Antibody Fv variants against a Prasinovirus STAS domain-containing protein

The target is a STAS domain-containing protein from an unclassified Prasinovirus, and the sequence used may be one domain of it. The site spans several strands, the adjoining loops and a helical stretch, mixing charged and hydrophobic side chains.

Target sequence: MHIVPIRINVTDDTSPSDIDRYFTESWKRCGRNKINFVFDIRECRNISLGRLLGMRSVLNKHRANSREHIDHSTIVVANNTTKNILRMGLAIIRTERPVKVIKV

Starting Fv: VH: QVQLVQSGAEVKKPGSSVKVSCKASGYTFTKHYISWVRQAPGQGLEWMGRIRPKSGFTNYAQKFQGRVTITADKSTSTAYMELSSLRSEDTAVYYCARGGPNPGDGIILFYWGQGTTVTVSS VL: QSVLTQPPSASGTPGQRVTISCSGSSSKIDDYIMNWYQQLPGTAPKLLIYDFNKRPRGVPDRFSGSKSGTSASLAISGLQSEDEADYYCAAADFIVNIEVFGGGIKLTVL

Folding the sequences together gives this model.
Amino acid sequence: MHIVPIRINVTDDTSPSDIDRYFTESWKRCGRNKINFVFDIRECRNISLGRLLGMRSVLNKHRANSREHIDHSTIVVANNTTKNILRMGLAIIRTERPVKVIKV
Amino acid sequence: QVQLVQSGAEVKKPGSSVKVSCKASGYTFTKHYISWVRQAPGQGLEWMGRIRPKSGFTNYAQKFQGRVTITADKSTSTAYMELSSLRSEDTAVYYCARGGPNPGDGIILFYWGQGTTVTVSS
Amino acid sequence: QSVLTQPPSASGTPGQRVTISCSGSSSKIDDYIMNWYQQLPGTAPKLLIYDFNKRPRGVPDRFSGSKSGTSASLAISGLQSEDEADYYCAAADFIVNIEVFGGGIKLTVL
């Protein structure tokens, strides 16, 4: 059993349905293995608490697979403002597996 | 068919710059990364950097930061790598390569150009 | 600084199984994937194995990859003369979005 690292670019154009498809494809890709996601959002300019909470329906759809297949996730941001917004939103969403937010 | 066709060989003097082109065809240019890799004579592969053509976002190897500029022209489906302040050690074959089709595959080099020989001599 | 270590050469005879290793020294908290590229003399590199053990279309199943910790292995079963080439492992650091190649290993088929 291995860890499968999967990097996903999130941009201003990325929709909830895109995220749904990325998760679905990731579960197929990992098979029996665990996933370490890296969500790179440094290209996003429209990150807000509202946009993050607007993803709740998709995240909820994938909670069982997230618990089963994710080891941990990392979100890569360009600035501290975005970092703080994501930390607030993740505290509300309460993800199934650990998520850390790092500025690079 | 995915195809990456690079510009022809170049001979340059130390201190000058070179700009190599990589014309892409057979796919939607803006949906995939283009990376640049070089190989000095008798040496191994060396990753230089990559661009996401839709946004122009780039990542460079630290060794080349400050000397390399990677760009993309969406209207011609062409990526460019420019290396400045050339030295004899920059003599190499320069390759462009495209990432895979799915999320998470973008940094894996599935398709390669034919290579462009750049010779730096006085 | 991430370094990938490969032995400089390996050899085998036709029909044998050869295993080529690649080990990393990174202590970063980020996960890596390991890819393998084949470079035949005078040609551009070709992706052989990605994500430790996956084969792209057109790569024969006698090529296989595996992972152990931060190390990767490429195995070639049923060795053929056309397998004589340079083989490079590569690691992708998904956090900083960079890639590092190993030094390469020349495989000779005797």

All structures and binding effects here are computed, and only experiments could confirm them. Numbering runs sequentially along each chain rather than by an antibody scheme. Binder residues are labelled heavy or light, and all others belong to the target.

At the start, CDR-H2 meets loop residues D13, R42 and E43, while CDR-H3 reaches strand residue R7 and helix residues Y22 and R29. CDR-L3 lies across the strands. Each round mutates the parent sequence, meaning the best design so far.

Round 1. Heavy R52Y/I107L with light Y32F/D51N makes predicted binding much weaker. In the parent, heavy R52 forms a salt bridge with E43 and light D51 forms one with R29, while heavy I107 and light Y32 make little or no contact. The variant has no reliable placement on the target. Losing both charge pairs is a plausible cause, but the four mutations cannot be separated.

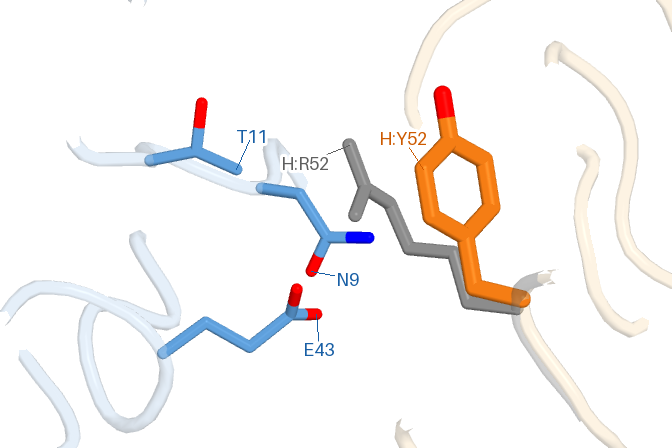
Heavy R52Y is overlaid on the parent pose near N9, T11 and E43, with the old side chain gray, the new one orange and target residues blue. In every panel, a dashed line is a polar contact in that particular model; the text goes by what most predictions agree on, which may be fewer bonds.

Round 2. With light I33W, predicted affinity is lower. The isoleucine in CDR-L1 rests against strand residue P5, and the tryptophan variant cannot be positioned with confidence. Its double ring may be too large for that spot.

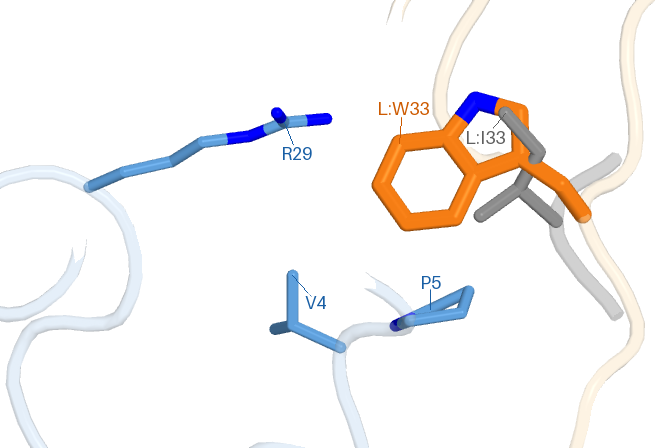
Light I33W is shown with target V4, P5 and R29.

Round 3. Light D31S, also in CDR-L1, is expected to hurt. The aspartate only grazes P5 and N36, and the binding geometry with serine is uncertain. Such faint contacts do not explain the loss.

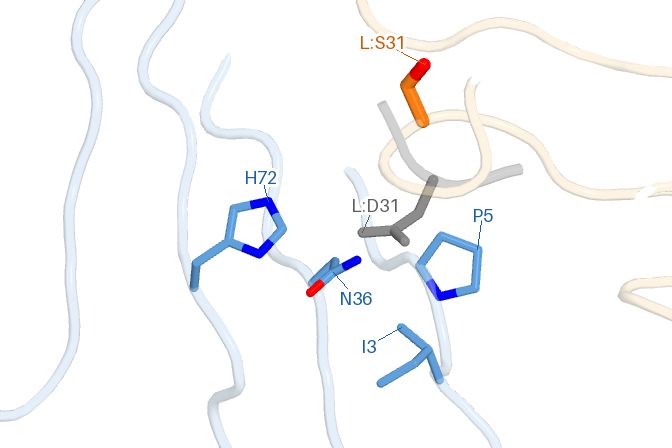
Light D31S is shown with target I3, P5, N36 and H72.

Round 4. Heavy S55N/F57Y with light D31S/Y32I is predicted to weaken binding greatly. In the parent, heavy S55 hydrogen-bonds to E43, heavy F57 lies against R42 and E43, and both light residues skim the surface. No dependable pose emerges for the variant. Larger CDR-H2 side chains may disturb the fit around E43, though the set also includes light D31S, which is unfavorable alone.

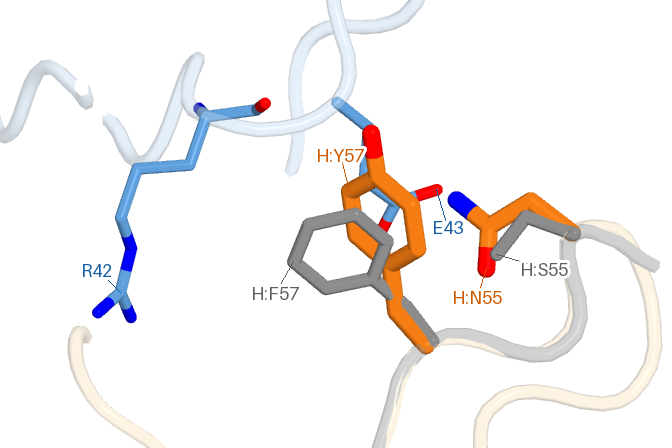
Heavy S55N/F57Y is overlaid on the parent pose beside R42 and E43.

Round 5. With heavy Y33W/P103N/D105Y and light V96L, the modelled interaction gets much stronger, and this variant becomes the parent sequence. Where heavy P103 touches only Y22, asparagine contacts I8, N9 and Y22 and hydrogen-bonds to both Y22 and the N9 backbone. Heavy D105Y trades a salt bridge with R29 for a hydrogen bond and packing, as suits an aromatic ring beside arginine. Heavy Y33W, in CDR-H1, gives up hydrogen bonds to R7 and N9. Light position 96 stays peripheral, while its neighbor, light I95, gains a backbone hydrogen bond to R42. The new CDR-H3 contacts may drive the gain, but no mutation is tested alone.

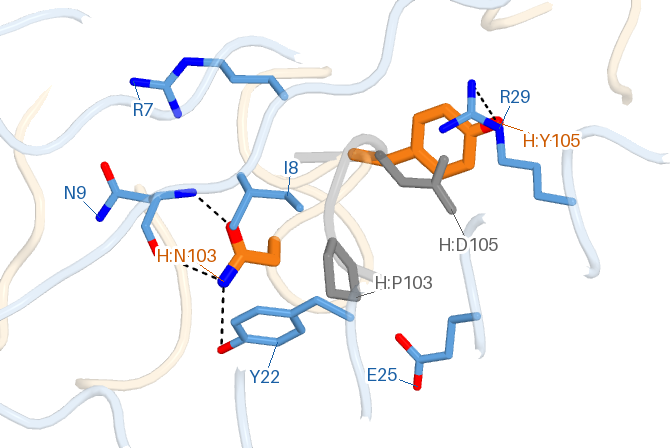
Heavy P103N/D105Y is shown with target R7, I8, N9, Y22, E25 and R29.

Round 6. Heavy Y105R with light D31Y/K54R/I95P gives a far lower predicted affinity. The parent has heavy Y105 against R29 and light I95 on a largely hydrophobic strand patch of V38, T74, V76 and I102. Light D31 and light K54 offer little contact. The variant's pose is unresolved. Arginine could repel R29, and proline could distort CDR-L3 and uncover the patch, but their shares are unknown.

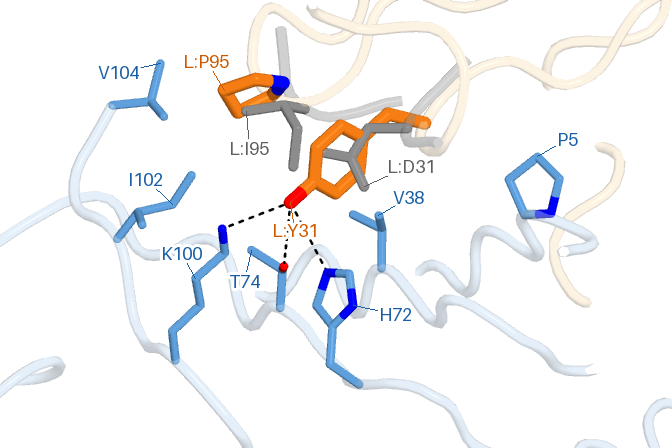
Light D31Y/I95P is shown with target residues including P5, V38, H72, T74 and I102.

Round 7. Heavy F57H/N103Q with light D51A/I95E is expected to hurt badly. Each position holds a contact in the parent: heavy F57 with R42 and E43, heavy N103 with I8, N9 and Y22, light D51 with R29, and light I95 with the hydrophobic patch. The variant cannot be placed reliably. Removing a salt bridge and putting a charge on a nonpolar surface are both plausible costs.

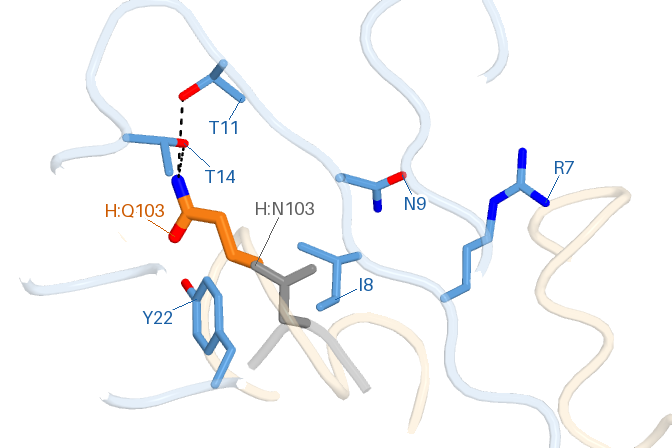
Heavy N103Q is shown with target R7, I8, N9, T11, T14 and Y22.

Round 8. Light D30G is predicted to strengthen binding and is carried forward. The CDR-L1 aspartate sits against I3, whereas glycine only brushes I3, P5 and N36. Elsewhere, heavy W33 settles onto N9 and light N97 loses a hydrogen bond to R7. The contacts offer no clear explanation, although removing a charge beside hydrophobic I3, or freeing the loop backbone, might help.

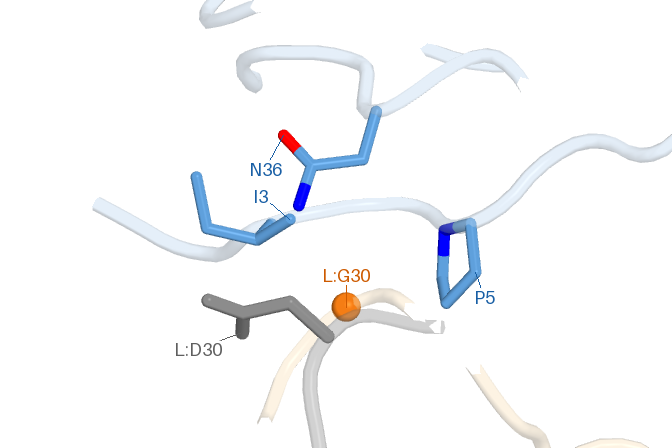
Light D30G is shown with target I3, P5 and N36.

Round 9. Light I95F makes predicted binding much weaker. Isoleucine covers V38, T74, V76 and I102 and has a backbone hydrogen bond to R42, while the phenylalanine variant finds no convincing pose. Both side chains are hydrophobic, so the patch appears to select for size and shape as well.

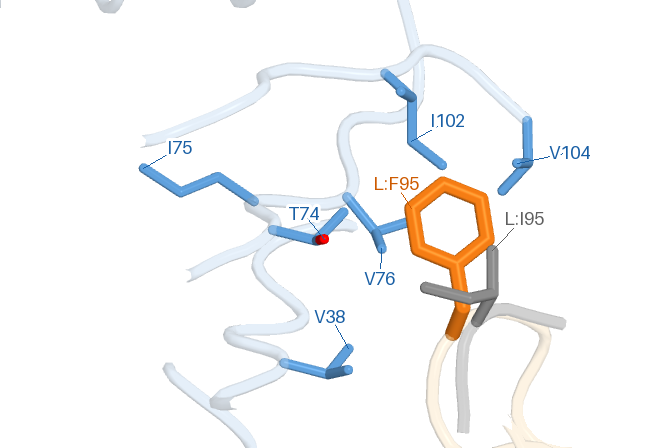
Light I95F is overlaid on the parent pose near V38, T74, I75, V76, I102 and V104.

Round 10. With heavy Y105R alone, predicted affinity is far lower. Tyrosine's hydrogen bond and packing with R29 give way to glancing contacts with V4, P5 and R29. Heavy W33 also loses its packing against N9, and light I95 its backbone bond to R42. Repulsion between the two arginines probably adds to the cost of losing the ring.

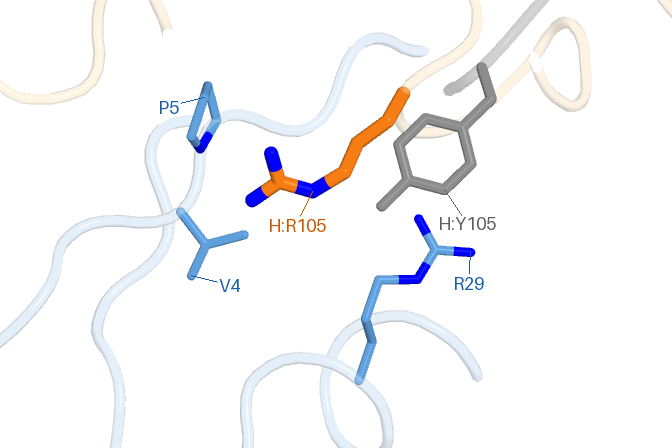
Heavy Y105R is shown with target V4, P5 and R29.

Round 11. Heavy F57V makes the modelled interaction much weaker. Phenylalanine spans R42 and E43, but valine reaches only E43. Heavy N103 gains a hydrogen bond to Y22 relative to this parent. However, the packing of heavy W33 on N9 and of light I95 on V76 is lost, as is the backbone bond from light F94 to R7. The broad ring may help seat the whole Fv.

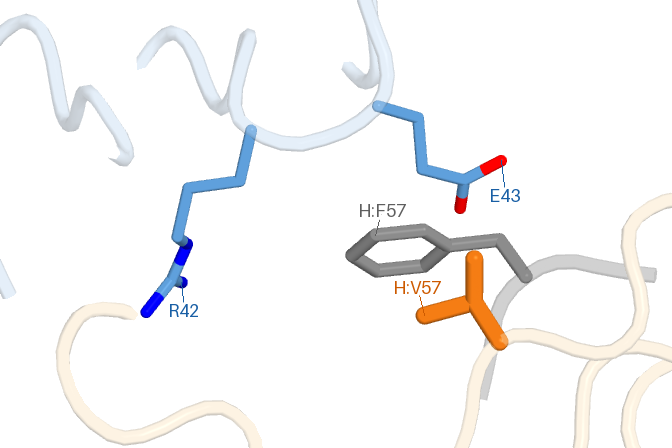
Heavy F57V is shown with target R42 and E43.

Round 12. Heavy S55K/F57K/N59Y with light N97Y is predicted to weaken binding sharply. The mutations replace the serine bonded to E43, the ring over R42 and E43, and the light-chain asparagine against R7. Heavy N59 has no consistent contact. With no trustworthy pose for the variant, the cause is unclear, but any attraction between the new lysines and E43 appears insufficient to compensate.

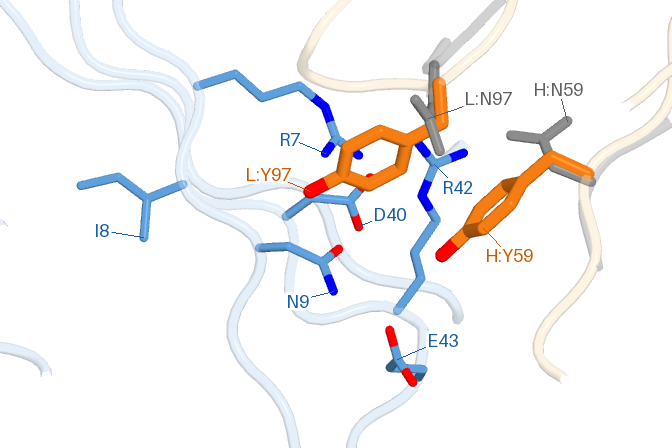
Heavy N59Y and light N97Y are overlaid on the parent pose near R7, I8, N9, D40, R42 and E43.

Round 13. With heavy G104I, predicted affinity is higher, and the variant becomes the parent sequence. Glycine's backbone-to-backbone hydrogen bond with R7 is replaced by packing against strand residue I6 and helix residue E25. Heavy N103 gains a hydrogen bond to Y22 and heavy I107 comes to rest on R7, though heavy W33 loses its packing against N9. Isoleucine seems to fill space between strand and helix that glycine leaves empty.

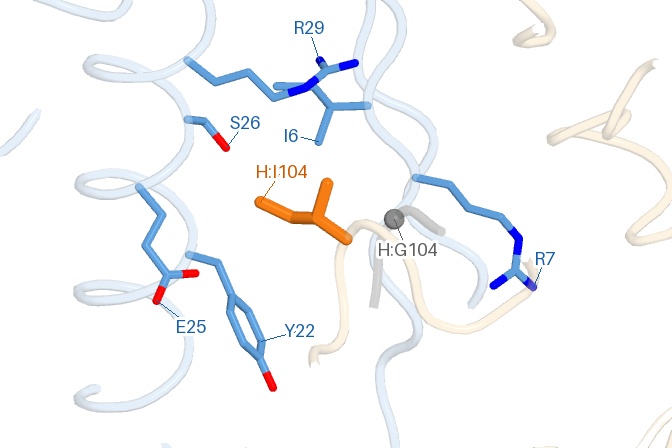
Heavy G104I is shown with target I6, R7, Y22, E25, S26 and R29.

Round 14. Heavy N103Y is expected to hurt. Tyrosine keeps contact with I8 and Y22 and hydrogen-bonds to E25 and the Y22 backbone, but it loses asparagine's packing and backbone hydrogen bond at N9. This suggests that a compact amide linking strand to helix is worth more than bonds to the helix alone.

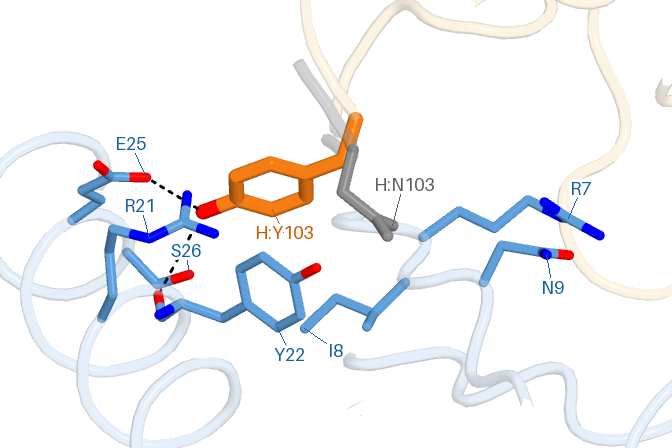
Heavy N103Y is shown with target residues including I8, N9, Y22 and E25.

Round 15. With light F94S, predicted binding is much weaker. The CDR-L3 phenylalanine covers P5, I6, R7 and V38. Serine keeps the backbone bond to R7 and contact with R7 and V38, but no longer covers P5 and I6. Packing of heavy N103 on Y22 and of heavy I107 on R7 also disappears, along with the backbone bond from light I95 to R42. The ring probably steadies both chains on the strands.

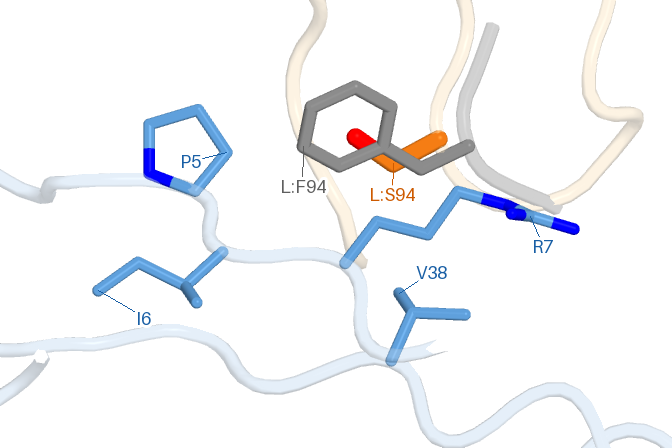
Light F94S is shown with target P5, I6, R7 and V38.

The best design overall comes from round 13 and carries heavy Y33W/P103N/G104I/D105Y and light D30G/V96L. Its predicted binding is much stronger than that of the starting Fv, and its interface is modelled with confidence.

Final Fv: VH: QVQLVQSGAEVKKPGSSVKVSCKASGYTFTKHWISWVRQAPGQGLEWMGRIRPKSGFTNYAQKFQGRVTITADKSTSTAYMELSSLRSEDTAVYYCARGGPNNIYGIILFYWGQGTTVTVSS VL: QSVLTQPPSASGTPGQRVTISCSGSSSKIGDYIMNWYQQLPGTAPKLLIYDFNKRPRGVPDRFSGSKSGTSASLAISGLQSEDEADYYCAAADFILNIEVFGGGIKLTVL

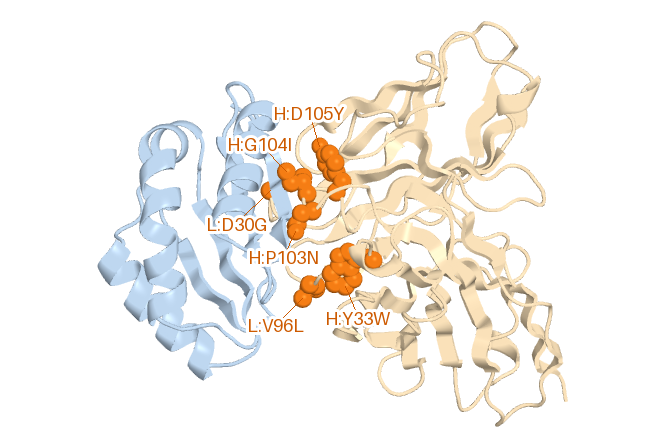
The final complex is shown with the target pale blue, the binder pale orange and side chains that differ from the start as orange spheres.

Against this target, the predictions favor a hydrophobic CDR-L3 over the strands, with an aromatic ring at light 94 and a branched aliphatic side chain at light 95. In CDR-H3, they favor a small amide at heavy 103 linking N9 and Y22, isoleucine at heavy 104 between I6 and E25, and tyrosine at heavy 105 against R29. Heavy F57 supplies a ring across R42 and E43, and glycine is preferred to aspartate at light 30. The best design also pairs heavy R52 and heavy S55 with E43, heavy K54 with D13, and light D51 with R29, although none of these is tested alone.

The predictions disfavor arginine at heavy 105, small replacements for the rings at heavy 57 and light 94, bulky aromatics at light 33, light 95 and heavy 103, and serine in place of light D31.